A binder for this site on a thiol-disulfide isomerase/thioredoxin from Terriglobales faces a mixed chemical problem. The surface is built largely of loops, where nonpolar side chains lie among glycines, exposed backbone groups and charged residues. Covering it displaces water, which is favorable over hydrocarbon but costly for polar groups left without partners.

Target sequence: MASAQLTSPGTARTAPNFSRLDLNHNNIRLSSYRGKVVLLNFWATWCGPCLTEMPIFTAWQREYGSEKFQVIGVSMDDGAPEVIAATRKMKIDYRVFMGDAHLGIAYGGVLGLPVTFLTDRNDKIRARYDGAADPEGLRKDIETLLRMK

Starting minibinder, 89 residues: EELEEFEEELREFFERRFGYNSFRFFRRVLREVFEDDGFEFNKETEREFWEILAKEFDKVDPNDIEEFREAVLKAIAELIERLKERRAQ

Backbone model:
Amino acid sequence: MASAQLTSPGTARTAPNFSRLDLNHNNIRLSSYRGKVVLLNFWATWCGPCLTEMPIFTAWQREYGSEKFQVIGVSMDDGAPEVIAATRKMKIDYRVFMGDAHLGIAYGGVLGLPVTFLTDRNDKIRARYDGAADPEGLRKDIETLLRMK
Amino acid sequence: EELEEFEEELREFFERRFGYNSFRFFRRVLREVFEDDGFEFNKETEREFWEILAKEFDKVDPNDIEEFREAVLKAIAELIERLKERRAQ
């Protein structure tokens, strides 16, 4: 099957930076992940398709390791307590922080969930997925980006 | 009323595309954007937003997710501009 079309490096925009506290009160800054492929996932605890995807992302974080790949969850929930509870129950061990509407706007508008972005190692957004993505297609895109410099 | 019908059609659109609670989430996003900029997002402001959005939808294919997002972002920007002008008066 044809692979998903990634935005070329020459036309891709730089991912908007952020600096936030994650659910464990440690600073998370996107620019610190330059050199890695980042899967940035906007989600919420009430979003069924989001919850179906997250165990898959957890498995990929473990499979690809943290040297060249990072999953980051951006919760669009109203409050941290339910997010903390949900991530513990699902045993999500990648980093999650509480987002807001303005961060969603900075990323081109996150008006429904889930929305997932992939960056390359140079902090460029190479793909955007509105709604639940096909796992095999998304995995193929990740692996393509991991093979690139 | 025409605006009430537009709001219901938009709710159905969101729920078909993004599922249950998606329109409620969209309304929360709108409220947060305006209130973070210091503007109250009350019933009158929301009504004005729907009027602007309906006009933007006439210009684009709202079934195209990217054009849909662009229309919403334009409507947000236009209403923010109007509110800033009112505050300056």
């Amino acid at each position: 099957m044809a692979s998903a079309q990634l935005t070329s490096p020459g036309t891709a925009r730089t991912a908007p930076n952020f600096s936030r506290l994650d659910l464990n009160h440690n600073n998370i800054r996107l620019s610190s992940y330059r050199g890695k492929v980042v899967l940035l996932n906007f989600w919420a605890t009430w979003c069924g398709p989001c919850l179906t995807e997250m165990p898959i992302f957890t498995a990929w974080q473990r499979e690809y390791g943290s040297e060249k790949f990072q999953v980051i969850g951006v919760s669009m929930d109203d409050g941290a307590p339910e997010v903390i509870a949900a991530t513990r129950k699902m045993k999500i061990d990648y980093r999650v922080f509480m987002g807001d509407a303005h961060l969603g706007i900075a990323y081109g508008g996150v008006l429904g969930l889930p929305v997932t972005f992939l960056t390359d190692r140079n902090d460029k957004i190479r793909a955007r997925y509105d709604g639940a993505a096909d796992p095999e297609g998304l995995r193929k895109d990740i692996e393509t980006l991991l093979r690139m410099k | 009323e025409e605006l009430e019908e537009f709001e219901e059609e938009l709710r159905e659109f969101f729920e078909r595309r993004f599922g249950y609670n998606s329109f409620r989430f969209f309304r929360r996003v709108l409220r947060e954007v305006f209130e973070d900029d210091g503007f109250e997002f009350n019933k009158e402001t929301e009504r004005e937003f729907w009027e602007i959005l309906a006009k933007e939808f006439d210009k684009v294919d709202p079934n195209d997710i990217e054009e849909f997002r662009e229309a919403v972002l334009k409507a947000i920007a236009e209403l923010i501009e109007r509110l800033k002008e009112r505050r300056a008066q």

All structures and binding effects described here, however reasonable they look, are computed rather than measured. Each candidate is made from the parent, the best design so far, and its changes are carried forward only if it ranks higher. Target residues are labelled as such; all others belong to the binder.

## Candidate 1

Changing R to K at position 28, V to I at 33, D to E at 37 and K to E at 43 leaves computed binding about level. On helix 2, K28 preserves the salt bridge to target D78 and the hydrogen bond to the target M76 backbone, while I33 still meets target I105. Neither new glutamate has a steady target partner.

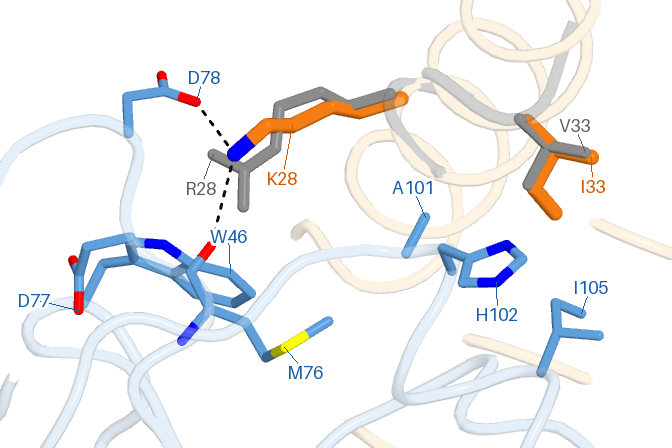
R to K at position 28 and V to I at 33 near target M76, D78 and I105, with old side chains gray, new ones orange and target residues blue. These views use one predicted model apiece and draw its polar contacts as dashes; the description keeps to bonds found in a majority of the models.

## Candidate 2

With F to I at position 14, F to Y at 18, N to G at 21 and V to R at 29, the design ranks lower. Y18 adds a hydrogen bond to target D130, while G21 largely gives up target W46. R29 reaches target M76 and D78, but R28 loses its own bond to that methionine's backbone, suggesting that the neighboring arginines compete for one site.

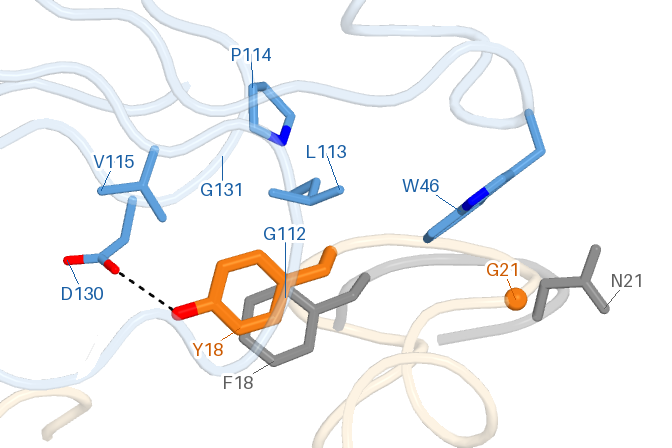
F to Y at position 18 and N to G at 21, with target W46, G112 and D130.

## Candidate 3

The combination of F to Y at position 14, F to N at 18, R to K at 28 and R to K at 69 scores far below the parent. Y14 gains a hydrogen bond to the target L111 backbone, but N18 only grazes target G112. On helix 4, K69 retains the salt bridge to target D130 while losing target G108, G109 and L111. Reduced coverage of this loop may outweigh the new bond.

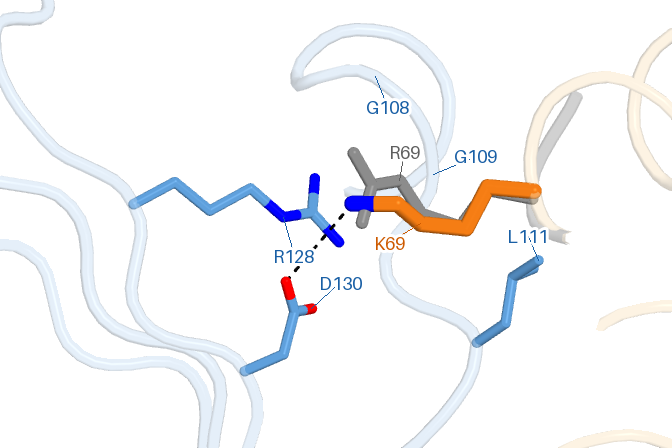
R to K at position 69, with target G109, L111, R128 and D130.

## Candidate 4

Computed binding goes up with D to Y at position 36 and I to M at 65, and this candidate becomes the parent. Y36, on helix 2, lies against target H102 as the aspartate does, perhaps offering a broader surface. M65 has less contact with target D130 than isoleucine, and nearby F68 now meets target L111. Neither change can be credited separately.

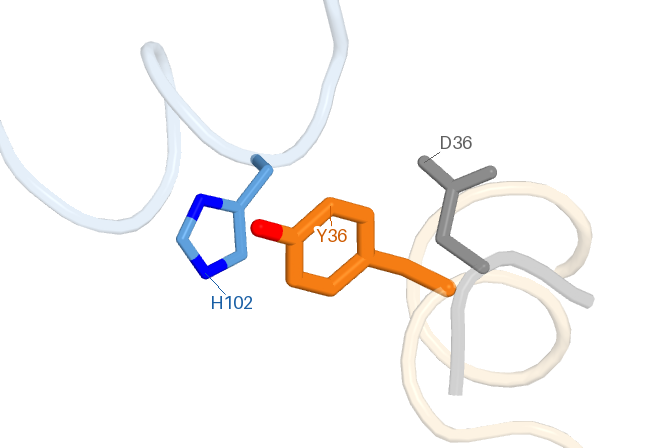
D to Y at position 36 beside target H102.

## Candidate 5

A design carrying F to Y at position 26 and V to I at 72 is expected to be a much weaker binder. In the parent, both residues rest against target L111, from helices 2 and 4. The candidate cannot be placed reliably, so crowding of this nonpolar cluster by the added hydroxyl or carbon is only a possible explanation.

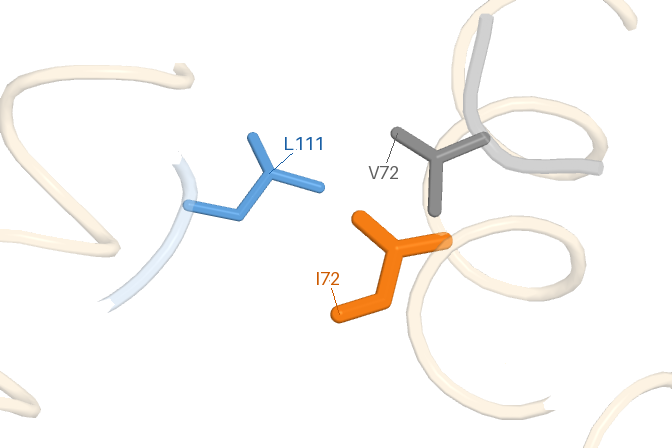
V to I at position 72 beside target L111.

## Candidate 6

Changing F to L at position 18 and R to E at 28 is predicted to be harmful. On helix 1, L18 only skims target G112, which the flat ring covers. E28 loses both the backbone hydrogen bond to target M76 and the salt bridge to target D78, as expected when a positive hydrogen-bond donor becomes a carboxylate.

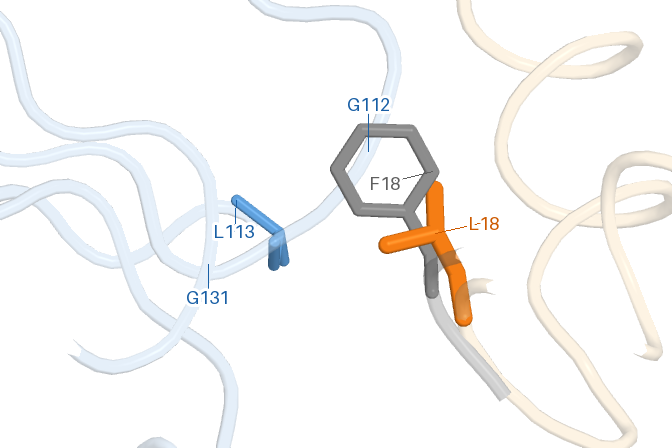
F to L at position 18, with target G112, L113 and G131.

## Candidate 7

The pair N to G at position 21 and Y to D at 36 ranks about the same as the parent. Loop position 21 has no stable contact in either model, and D36 still meets target H102. This reversal cautions against attributing the gain in candidate 4 to tyrosine alone.

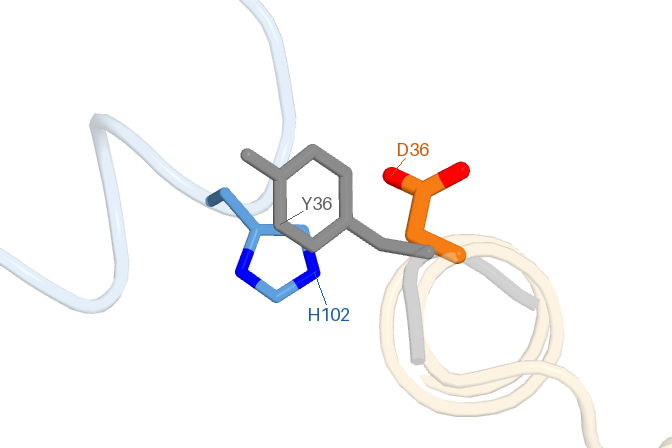
Y to D at position 36 beside target H102.

## Candidate 8

After F to L at position 25, F to H at 68, R to Y at 69 and L to F at 73, computed binding goes down sharply. L25 keeps the same target neighbors with a smaller side chain, while H68 loses target L111. Y69 hydrogen-bonds to target R128 and D130 but forfeits the salt bridge. These losses may outweigh the wider reach of F73.

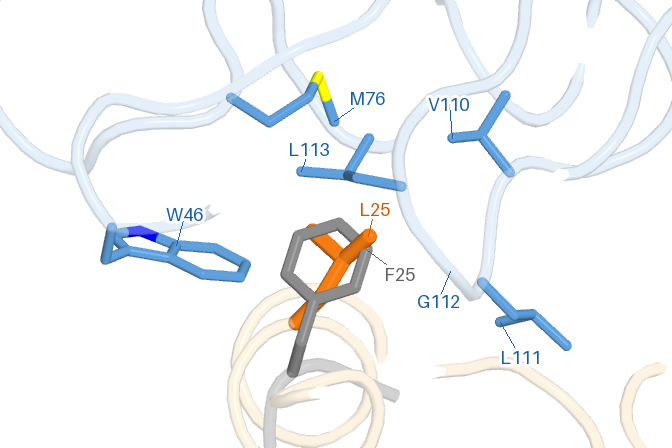
F to L at position 25 among target W46, M76, L111 and L113.

## Candidate 9

With S to N at position 22 and R to K at 28, the design scores above the parent and replaces it. On helix 2, S22 only brushes target L111, whereas N22 fits against target W46 and G112 and hydrogen-bonds to the target L113 backbone. K28 keeps arginine's partners. The longer reach of the amide is a plausible source of the gain, although it is not tested alone.

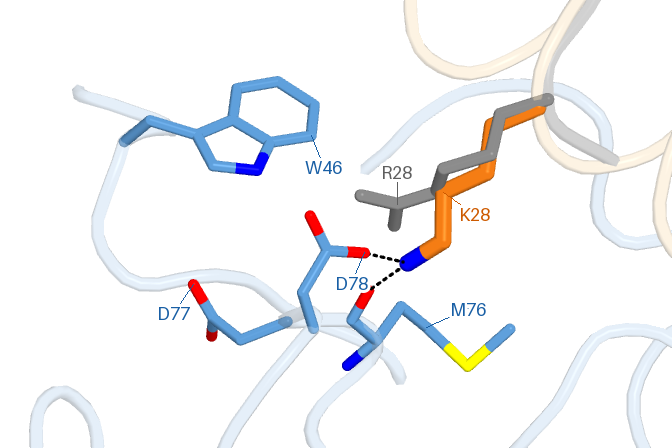
R to K at position 28, with target M76 and D78.

## Candidate 10

Changing Y to W at position 20 and F to M at 26 gives a design that ranks lower. From its loop, W20 gains target W46, C47 and P49, plus a hydrogen bond to the target L113 backbone. However, M26 scarcely reaches target L111, and F14, R17 and N21 also lose interactions. The new patch apparently does not repay disturbing the existing interface.

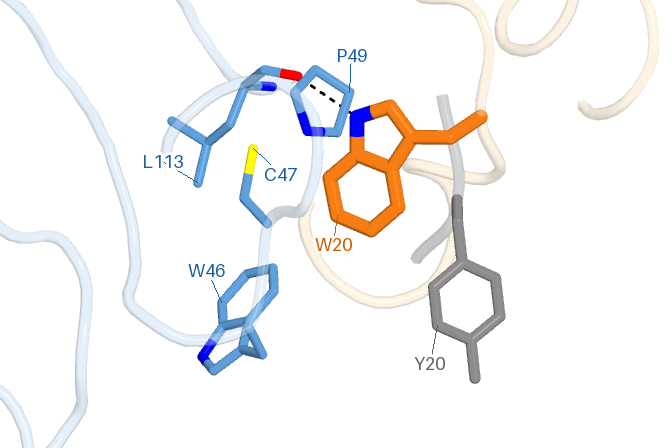
Y to W at position 20 near target W46, P49 and L113, with the old binder overlaid on the new pose.

## Candidate 11

Together, E to V at position 9, R to D at 11, N to G at 21 and E to Q at 32 are predicted to be helpful, and all pass into the new parent. Q32, on helix 2, retains the hydrogen bond to the target A101 backbone while removing a negative charge near target D78, which may relieve repulsion. Positions 9 and 11 lack steady target contacts and G21 loosens contact with target W46, but contributions from these changes cannot be excluded.

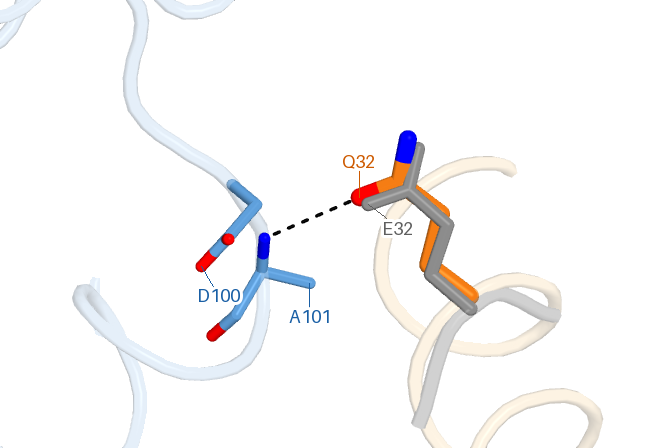
E to Q at position 32 beside target D100 and A101.

## Candidate 12

The design with Q to P at position 32 and F to W at 68 ranks far lower. P32 loses the hydrogen bond to target A101, and K28 loses its bond to target M76, consistent with proline distorting helix 2. The bulkier W68 no longer holds target L111, and neither does F14.

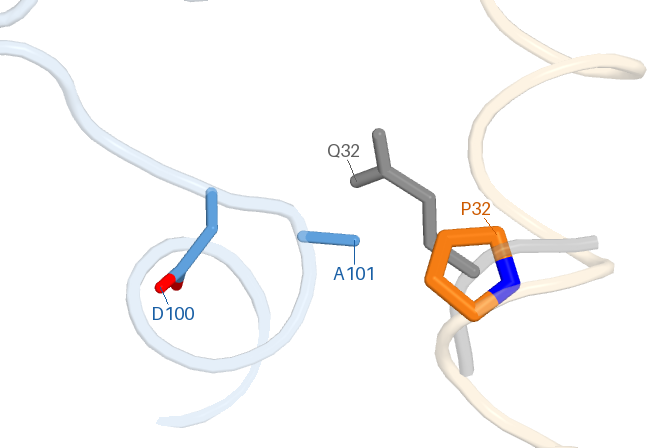
Q to P at position 32 beside target D100 and A101.

## Candidate 13

Changing R to K at position 27 and N to T at 42 is predicted to be harmless, without a gain. These helix 2 and loop positions have no persistent target contact before or after, which probably explains their tolerance.

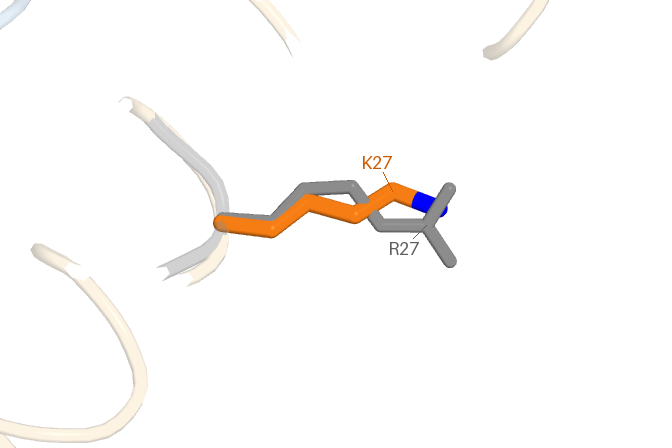
R to K at position 27, with no target residue near enough to draw.

## Candidate 14

With N to L at position 22 and R to D at 69, computed binding falls steeply. L22 still touches target W46 and G112, but its side chain cannot hydrogen-bond to target L113. The short, acidic D69 loses the salt bridge to target D130 and most contact with target L111 and R128. R17 pairs with target D130 instead, apparently without compensating.

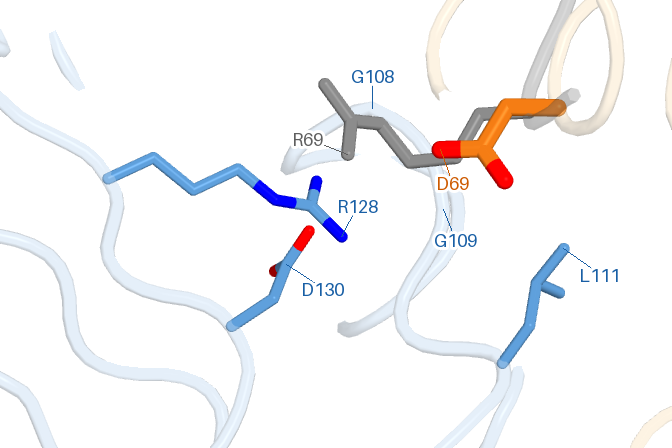
R to D at position 69, with target L111, R128 and D130.

## Candidate 15

A candidate bearing V to T at position 33 and E to D at 44 scores about level with the parent. The more polar T33 makes only slight contact with target I105, suggesting that valine's closer fit contributes little. Position 44, on helix 3, remains outside the interface.

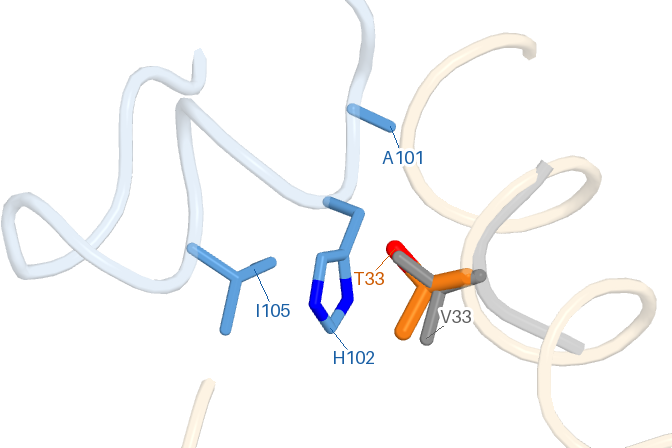
V to T at position 33 near target A101 and I105.

## Candidate 16

Changing G to Y at position 21, F to Y at both 25 and 26, and Y to N at 36 is expected to give a far weaker binder. The parent's F25 sits among target W46, M76, L111 and L113, with F26 also against target L111. Burying hydroxyls there could be costly, but no dependable bound structure is available to check this.

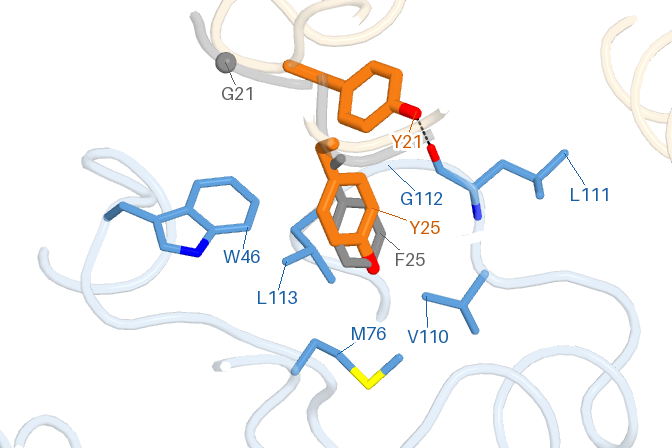
F to Y at position 25 and G to Y at 21, with target W46, M76 and L111.

## Candidate 17

The pair R to H at position 17 and N to I at 22 is predicted to be very harmful. Position 17 stays marginally in touch with target D130 and G131. I22 loses all of asparagine's steady contacts, including the bond to the target L113 backbone, again pointing to a role for the amide.

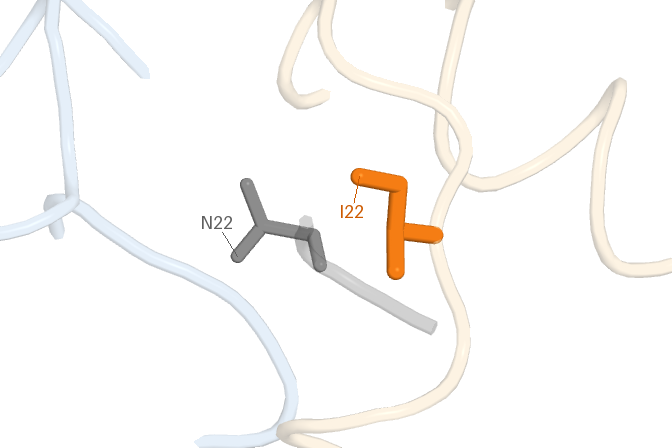
N to I at position 22, with the old binder overlaid on the new pose and no target residue near enough to draw.

## Candidate 18

Computed binding is essentially unchanged by V to T at position 33 and N to E at 63. As in candidate 15, T33 eases away from target I105 and R69 loses target G109, at no evident cost. Loop position 63 has no lasting target partner in either form.

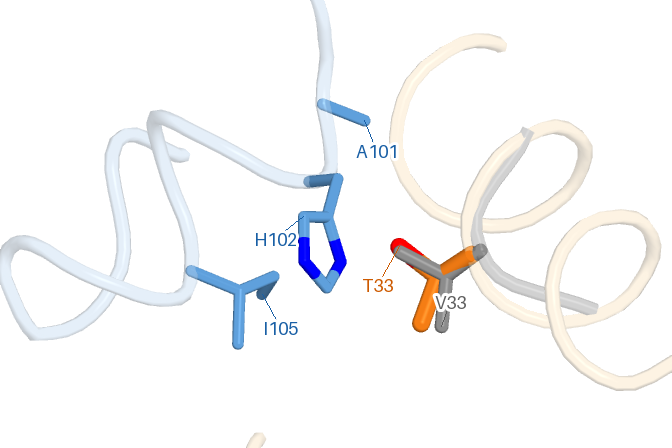
V to T at position 33, with target A101, H102 and I105.

## Candidate 19

With K to S at position 28, M to Q at 65, F to Y at 68 and R to E at 69, the design scores far below the parent. Its bound arrangement is too uncertain to interpret. The changes remove the positive partners of target D78 and D130 and add a hydroxyl to a ring that meets target L111, any of which could contribute.

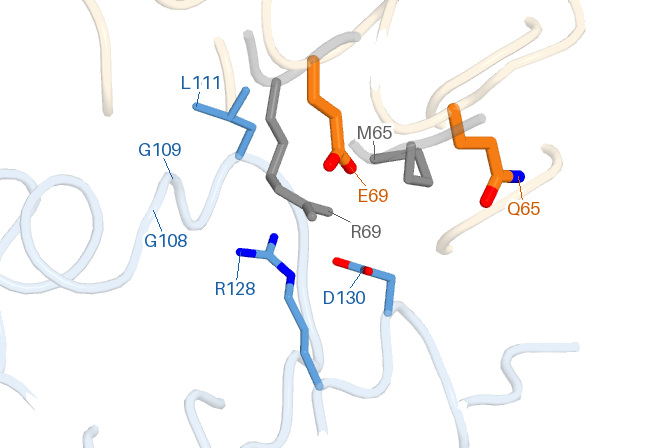
R to E at position 69 and M to Q at 65, with target L111, R128 and D130.

## The final design

Candidate 11 is the best overall, ranking far higher than the start with a confidently predicted interface. It combines its own changes with those of candidates 4 and 9.

Final sequence: EELEEFEEVLDEFFERRFGYGNFRFFRKVLRQVFEYDGFEFNKETEREFWEILAKEFDKVDPNDMEEFREAVLKAIAELIERLKERRAQ

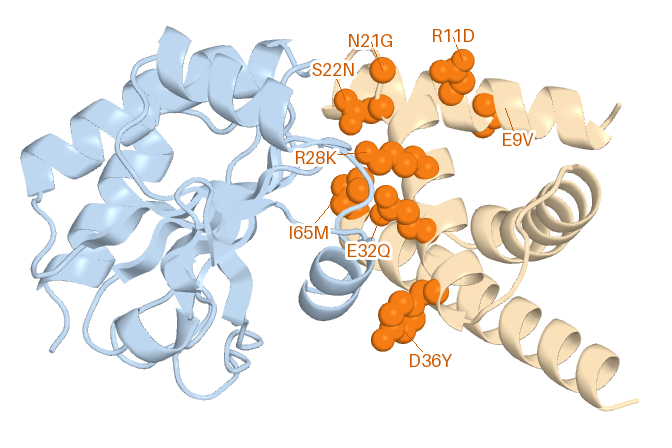
The final complex, with the target pale blue, the binder pale orange and side chains that differ from the start as orange spheres.

Because changes are always made in groups, preferences at single positions are inferences. The predictions favor a nonpolar enclosure for target L111, formed by F14, F25, F26, F68 and V72, with F25 extending to target W46 and M76 and F18 covering target G112 and L113. Around it, they favor neutral amides that bond to exposed backbone: N22 for target L113 and Q32 for target A101. Positive side chains meet the acids, with lysine or arginine at position 28 for target D78, and arginine at 69 for target D130 and the neighboring loop surface. Positions 33 and 36, facing target I105 and H102, appear more permissive.

The predictions argue against shrinking, enlarging or adding hydroxyls to the interface phenylalanines, placing leucine or isoleucine at position 22, putting acids at 28 or 69, and introducing proline into helix 2. They favor preserving the enclosure and its polar anchors over adding contacts at their expense.